A leucine on a helix of the target, a C2 domain-containing protein from Pentapetalae, was the most distinctive residue of this site, with side chains from three strands of an 87-residue minibinder gathered around it. Every structure and outcome described here was computed, and none was measured.

Target sequence: MGEPLGLLQVTVIRGKKLAIRDFKSSDPYVIVKLGNESAKTKVINNCLNPVWDEELSFTLKDPAAVLALEVFDKDRFKSDDKMGHATLSLQPLISVARLRHVVRVSSGETTLRKVVPDSDNCVSRESTISCIDGEVVQSVWLKLCAVESGEIELKIKLIDPPGTKE

Starting binder: GVSEEFIERIIEESRKKLREKGFNATFEVVTLDGNTHLVVRAVPINSSKKRVVHPILDLKPEDEGNAYVDVEVKDGLPVIVIRRRKQ

The two are predicted to dock like this:
């Protein structure tokens, strides 16, 4: 628990078919949380299919970590409206990162893992985790809960801490 | 953890299905933080410029007696998934 597992770089790429909260549209932004850390994207005005393409960074400490997303409609006169939320277990991503040191993968070989949509997760499309040249990457779409519509596309990279040993 | 019988069944099923798709496979069972992982090294049977791939499977206790292996090939690379039936 005390030692970091790495740097987690979460790119919030885009939203799709987000819910309407402001008459005919919404001004969406995303808050991403990991443990005690929180970061948010910029606000995209008047758009239900925003492209943020914004990288947020977190320290990964817990091998059972869960990434949490909350989507909001920015309101100038009152509290921001909720536009849904989602979670993603990071255990599959972390396992790929740690297993590459156990399995001596030769140059040019790729480690792959697939995460599929299931009633127990928010994954809306098949997601692949790969390790290429020491970089562990997951591409994923998450269906928003507690809302009538909406998906968020993420790209997640896990970077080992400096001096990590095999 | 998971039973040896479950591990052996998943290995046997994976080897058979990978062979049907044109891959020989070797397997390594690894335990990390109490989680059982099956690491597969899949190598094309017939030579081509296909790359060796290391699919990783999680073997979970809740999947014993309820899981099956699904293998497909995407862009020449084998992708392996453990699927389960809902209880």
């Amino acid at each position: 628990m005390g030692e970091p597992l790495g740097l987690l770089q979460v790119t919030v790429i885009r939203g799709k078919k987000l819910a309407i909260r402001d008459f005919k549209s919404s001004d969406p932004y995303v808050i991403v949380k990991l443990g005690n850390e929180s970061a948010k994207t910029k606000v995209i005005n008047n758009c239900l299919n925003p492209v943020w393409d914004e990288e947020l960074s977190f320290t990964l400490k817990d091998p059972a970590a869960v990434l949490a997303l909350e989507v909001f409609d920015k309101d100038r006169f009152k509290s921001d409206d909720k536009m849904g939320h989602a979670t993603l277990s990071l255990q599959p991503l972390i396992s790929v990162a740690r297993l590459r040191h156990v399995v001596r993968v030769s140059s040019g070989e790729t480690t792959l893992r697939k995460v599929v949509p299931d009633s127990d997760n928010c994954v809306s499309r098949e997601s692949t985790i790969s390790c290429i040249d020491g970089e562990v990457v997951q591409s994923v779409w998450l269906k928003l809960c507690a809302v009538e519509s909406g998906e968020i596309e993420l790209k997640i990279k896990l970077i080992d801490p400096p001096g990590t040993k095999e | 953890g998971v039973s040896e019988e479950f591990i052996e069944r998943i290995i046997e099923e994976s080897r058979k299905k990978l062979r049907e798709k044109g891959f020989n496979a070797t397997f390594e069972v690894v335990t990390l933080d109490g989680n059982t992982h099956l690491v597969v090294r899949a190598v094309p049977i017939n030579s081509s410029k296909k790359r060796v791939v290391h699919p990783i499977l999680d073997l979970k206790p809740e999947d014993e007696g309820n899981a099956y292996v699904d293998v497909e090939v995407k862009d020449g690379l084998p992708v392996i998934v453990i699927r389960r039936r809902k209880q």

That leucine, target Leu99, lay against binder Val30, Leu32, His37, Val39 and Ile56. Beside it, the binder's third strand paired with a target strand, through backbone hydrogen bonds from His54 to target Thr110 and Leu112 and from Ile56 to target Leu112. Charged target residues, including Arg98, Arg113, Lys114, Asp118 and Glu126, made up much of the remaining surface. Each step was made on the best design so far, the template, and compared with it.

Step 1 was I56F, in the binder's third strand, where the isoleucine rested against target Val96, Leu99 and Thr111. Predicted binding was reduced. The variant could not be placed reliably on the target, so it is only an inference that the rigid aromatic ring fitted poorly between helix and strand.

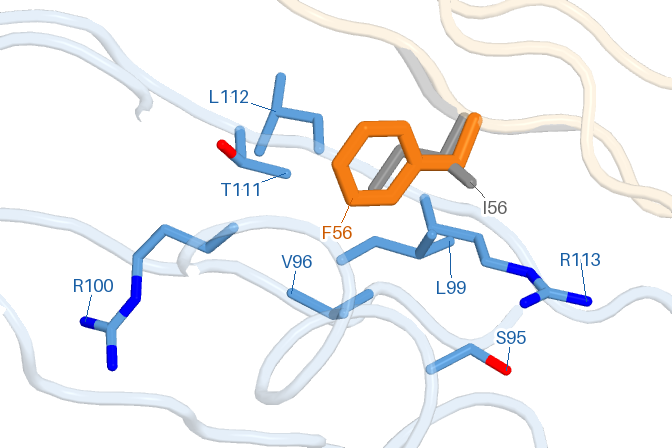
I56F near target Val96, Leu99, Thr111 and Leu112, with the old side chain in gray, the new one in orange and target residues in blue. These views use one predicted model apiece and draw its polar contacts as dashes; the text follows the consensus of the predictions, so the two can differ.

Step 2 combined L32S and K86R. Leu32, in the binder's first strand, touched target Arg98 and Leu99, while the loop residue Lys86 formed a salt bridge with target Asp118 and a hydrogen bond with Ser119. The pair was far inferior by the score, and no dependable bound structure emerged. Losing the leucine's nonpolar surface seemed the likelier cause, but neither substitution was tested alone.

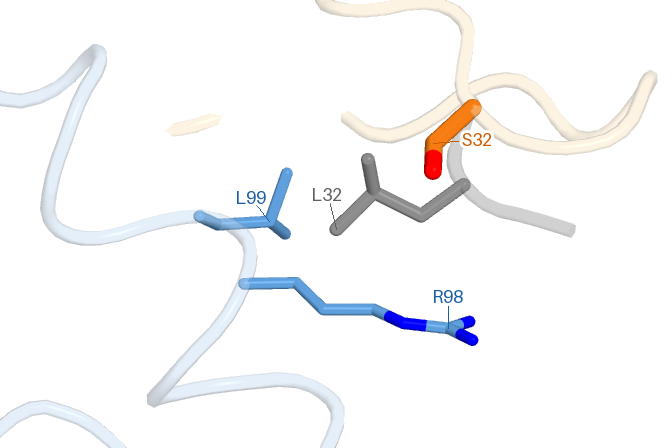
L32S beside target Arg98 and Leu99.

In step 3, I56G removed the binder side chain that met target Val96, Leu99 and Thr111. This was expected to reduce affinity, and the binding geometry became uncertain. Glycine probably left a hollow in the hydrophobic patch and loosened the strand that paired with the target.

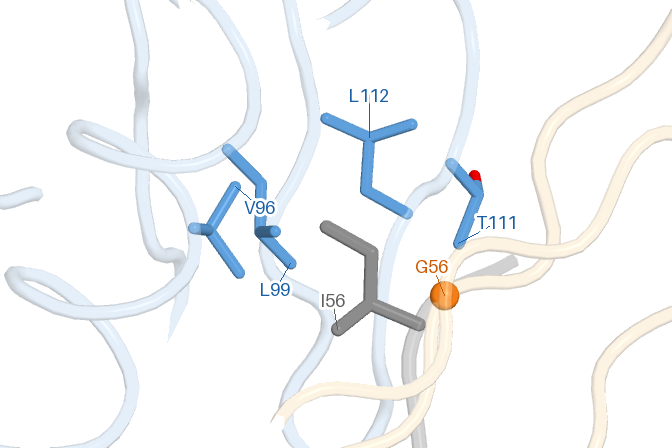
I56G with target Val96, Leu99, Thr111 and Leu112.

Step 4, L32P, changed only the binder leucine lying against target Arg98 and Leu99. Predicted binding fell sharply, with no trustworthy placement of the binder. Proline lacks a backbone NH and tends to disrupt strands. Like serine, it would also have covered less of the target helix than leucine did.

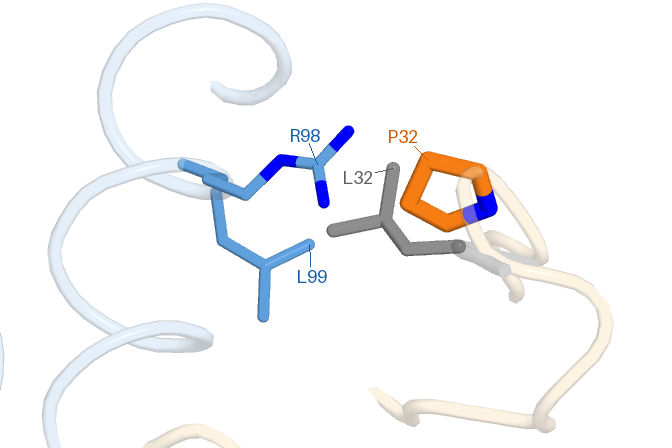
L32P, overlaid on the template's pose, near target Arg98 and Leu99.

Step 5 made K74Y in the binder's fourth strand, where the lysine formed a salt bridge with target Glu126 while sitting near the like charge of target Lys114. By the score, the variant was far inferior. Its complex was too uncertain to inspect, but losing the attraction may have outweighed any relief from repulsion, or the ring may have been hard to accommodate.

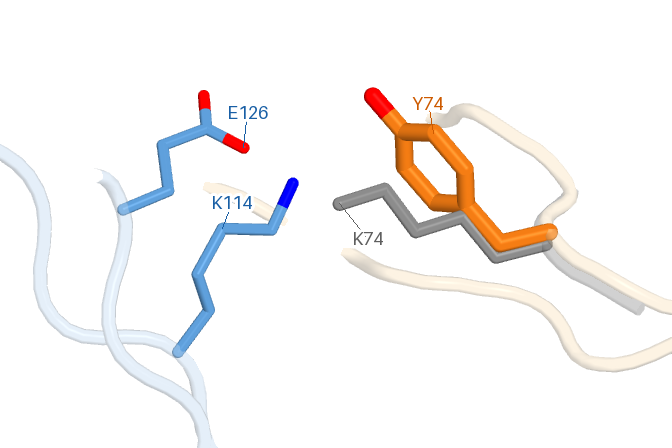
K74Y, overlaid on the template's pose, with target Lys114 and Glu126.

Step 6 paired R51S with I56W. Binder Arg51, in a loop, had no consistent partner on the target, whereas Ile56 sat against target Val96, Leu99 and Thr111. Predicted binding was reduced, and no convincing arrangement was found. The serine's share was unknown, but alongside the phenylalanine and glycine results, this suggested that position 56 suited a medium-sized aliphatic side chain.

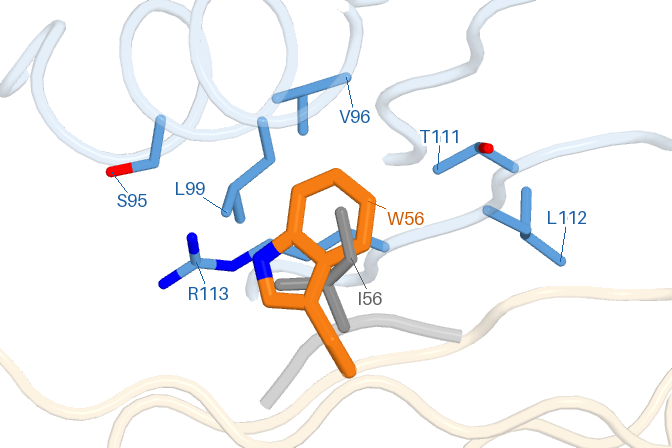
I56W among target Ser95, Val96, Leu99, Thr111, Leu112 and Arg113.

Step 7 was V79S, in the binder's fifth strand, where the valine leaned on target Lys114. The substitution was expected to enhance affinity, and this variant became the template. Ser79 kept the contact and added a hydrogen bond to the lysine. A small, neutral hydroxyl plausibly suited that charged neighbour better than a purely nonpolar group did.

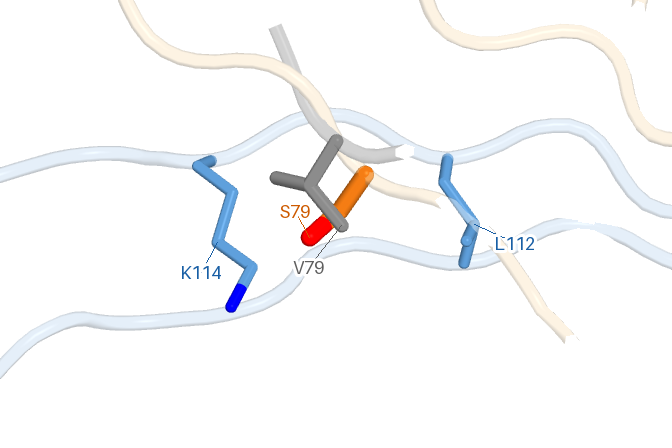
V79S next to target Leu112 and Lys114.

Step 8 introduced P55I in the binder's third strand, where the proline only grazed target Leu112. Predicted binding improved greatly, and Ile55 was carried forward with Ser79. The isoleucine made just as little contact, and Ser79 lost both its hydrogen bond and its packing with target Lys114, so the contacts did not explain the gain. One likely reason lay in the backbone: position 55 sat between the two residues that paired with the target strand, and isoleucine favors an extended strand far more than proline does.

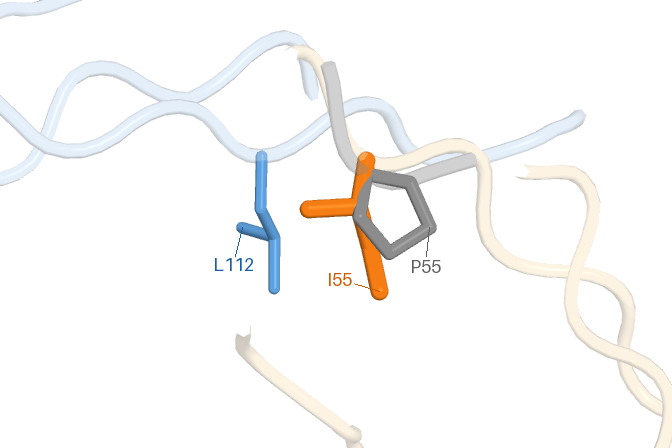
P55I beside target Leu112.

Step 9 brought N35R and D58E together. Binder Asn35, in the second strand, scarcely reached target Gln91, and Asp58, in the third, formed a salt bridge with target Arg113. The result was superior by the score, so both substitutions joined the template. Arg35 now lay against Gln91, and Glu58 kept the salt bridge. Elsewhere, binder His37 gained a hydrogen bond to target Gln91 and Ser79 touched target Lys114 again, while Val30 lost contact with target Val102. Longer side chains may have reached their partners more easily, though neither substitution could be credited separately.

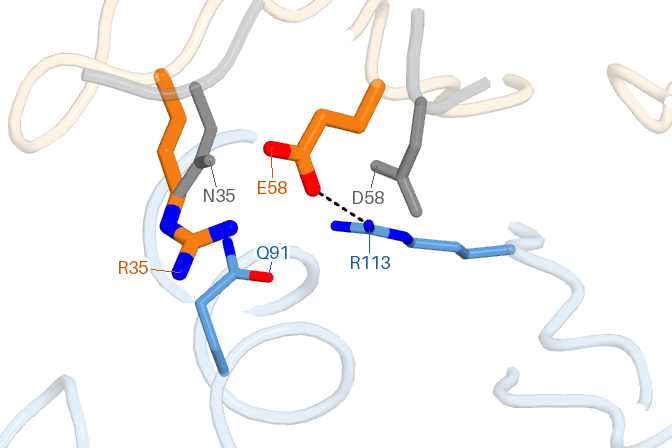
N35R and D58E with target Gln91 and Arg113.

Step 10 tried E28Q and R35Y, at binder residues that touched target Val103 and Gln91, respectively. Predicted binding was essentially unchanged, and the template was retained. Both new side chains kept the same partners, and binder Asp33 picked up a contact with target Pro63. Charge seemed unimportant at these two positions, unless opposing effects cancelled.

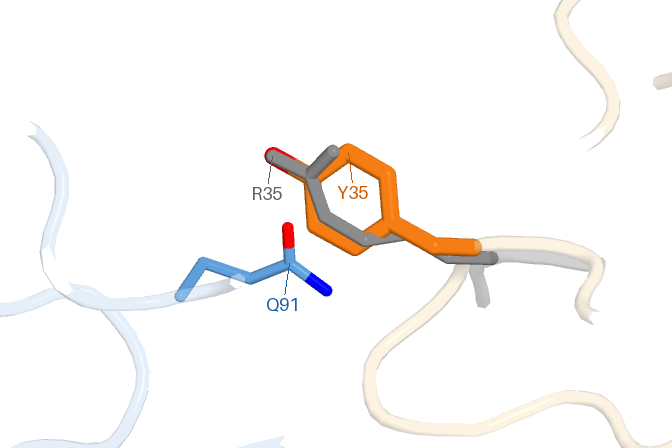
R35Y beside target Gln91.

In step 11, V81H replaced a valine of the binder's fifth strand that nestled against target Lys114 and Val116. A large reduction in affinity was predicted. The histidine only brushed those residues and target Glu126. New contacts formed along the target helix, but binder Val39, Val52 and Val53 lost their respective contacts with target Val103, Glu109 and Leu112. The larger, more polar ring apparently could not reproduce the valine's fit and shifted the wider interface.

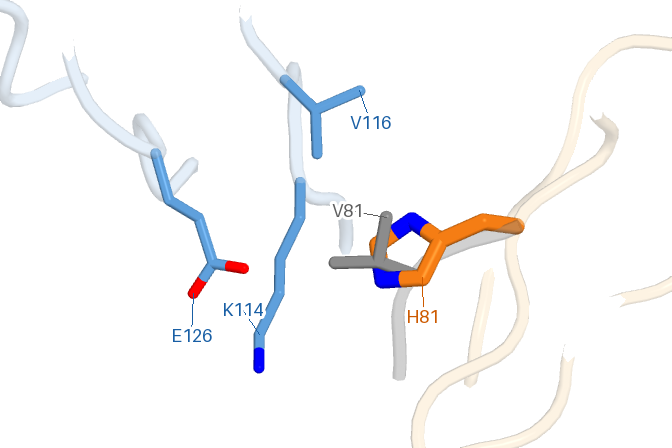
V81H near target Lys114, Val116 and Glu126.

Step 12, S79D, altered the binder serine resting on target Lys114. This variant was far inferior to the template by the score. Asp79 kept the contact and formed a salt bridge with the lysine, but it also sat close to the negative charge of target Glu126. Binder Val52, Val53 and His54 lost contacts too, although others appeared. Repulsion and the cost of desolvating a carboxylate may have outweighed the new bridge, which would fit neutral serine faring better than either valine or aspartate.

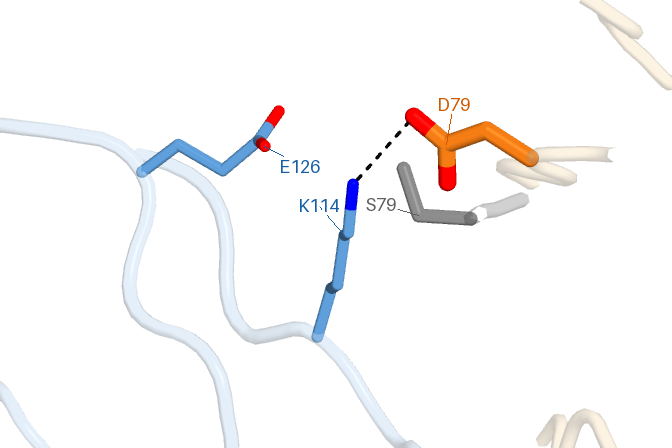
S79D with target Lys114 and Glu126.

Step 13 was E28I, in the binder's first strand, where the glutamate lay against target Val103. Expected affinity stayed about level, and Glu28 remained in the template. Ile28 made only glancing contact with Val103, while binder Ile55 settled against target Leu112. Extra hydrophobicity probably offered little when the shorter, branched side chain hardly reached its partner.

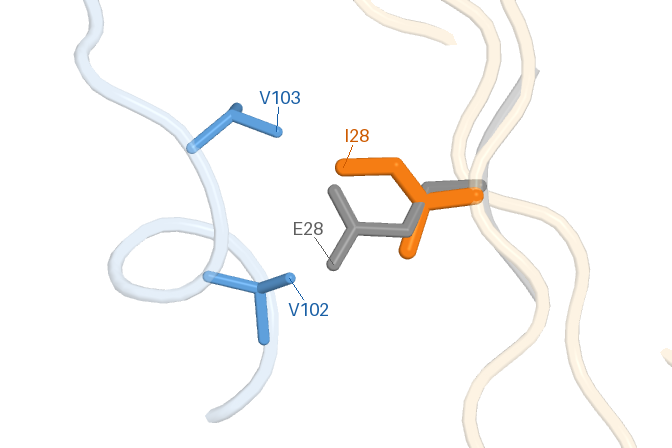
E28I beside target Val102 and Val103.

Step 14 combined H37F and R41Y in the binder's second strand. His37 hydrogen-bonded to target Gln91 and touched Leu99, whereas Arg41, initially in a salt bridge with target Glu109, by then hardly met it. Predicted binding was greatly reduced, and the binder had no well-defined position. Phenylalanine could not have made the histidine's hydrogen bond, which offered one explanation, but the tyrosine might also have contributed.

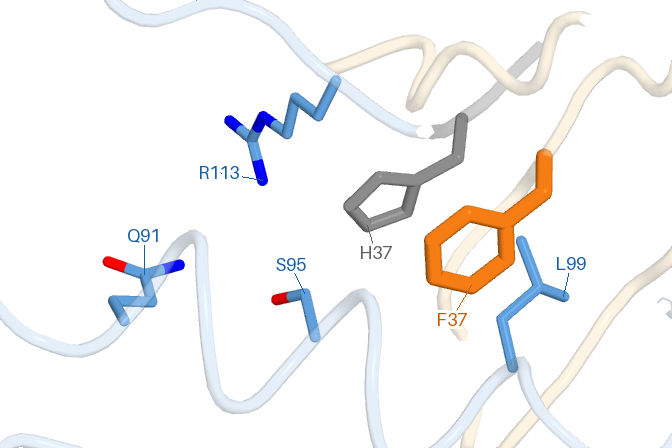
H37F among target Gln91, Ser95, Leu99 and Arg113.

Step 15 made R84Y in the binder's fifth strand, where the arginine formed a salt bridge with target Asp118. The substitution was expected to reduce affinity and was not kept. Tyr84 found no lasting contact with the target, so the missing charge pair was the likely cause.

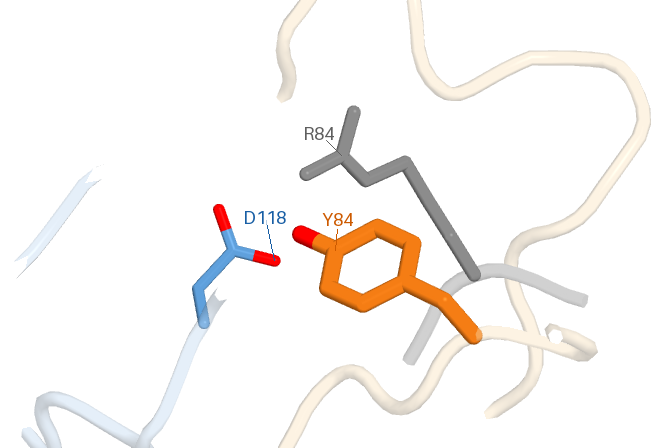
R84Y near target Asp118.

The best design overall was the template from step 9, carrying N35R, P55I, D58E and V79S. Its predicted binding was much improved over the start, and its interface was modelled with confidence.

Final binder: GVSEEFIERIIEESRKKLREKGFNATFEVVTLDGRTHLVVRAVPINSSKKRVVHIILELKPEDEGNAYVDVEVKDGLPSIVIRRRKQ

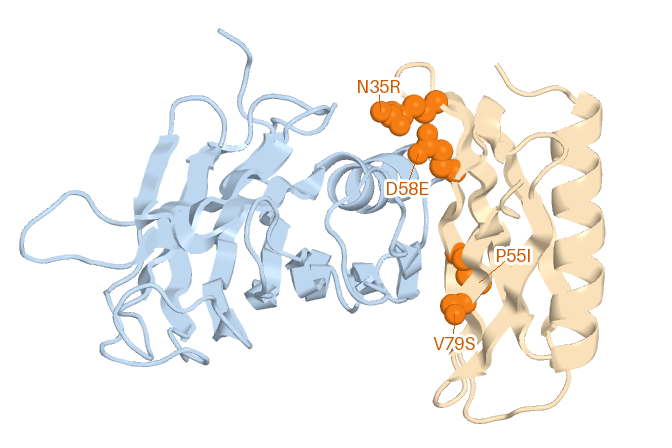
The final complex, with the target in pale blue, the binder in pale orange and the side chains that differ from the start as orange spheres.

For this target, the predictions favored a regular binder strand pairing with target Thr110 and Leu112 through His54 and Ile56, with isoleucine in place of proline between them. They also favored aliphatic cover for target Leu99, particularly from binder Leu32 and Ile56. Nearby, the best design used His37 to touch that leucine and hydrogen-bond to target Gln91, while binder positions 28 and 35 appeared more tolerant of change.

Around target Lys114, the preference was for compact, uncharged binder side chains, serine at 79 and valine at 81. Complementary charges completed the interface, with binder Asp33, Glu58, Arg83 and Arg84 facing target Arg98, Arg113, Glu126 and Asp118, respectively. Binder Lys74 was preferred to tyrosine, although it was not among the final contacts. The predictions argued against proline in the contacting strands, glycine or aromatic rings at 56, histidine at 81, loss of the positive charge at 84, and an acid at 79, where reaching target Lys114 also meant approaching Glu126.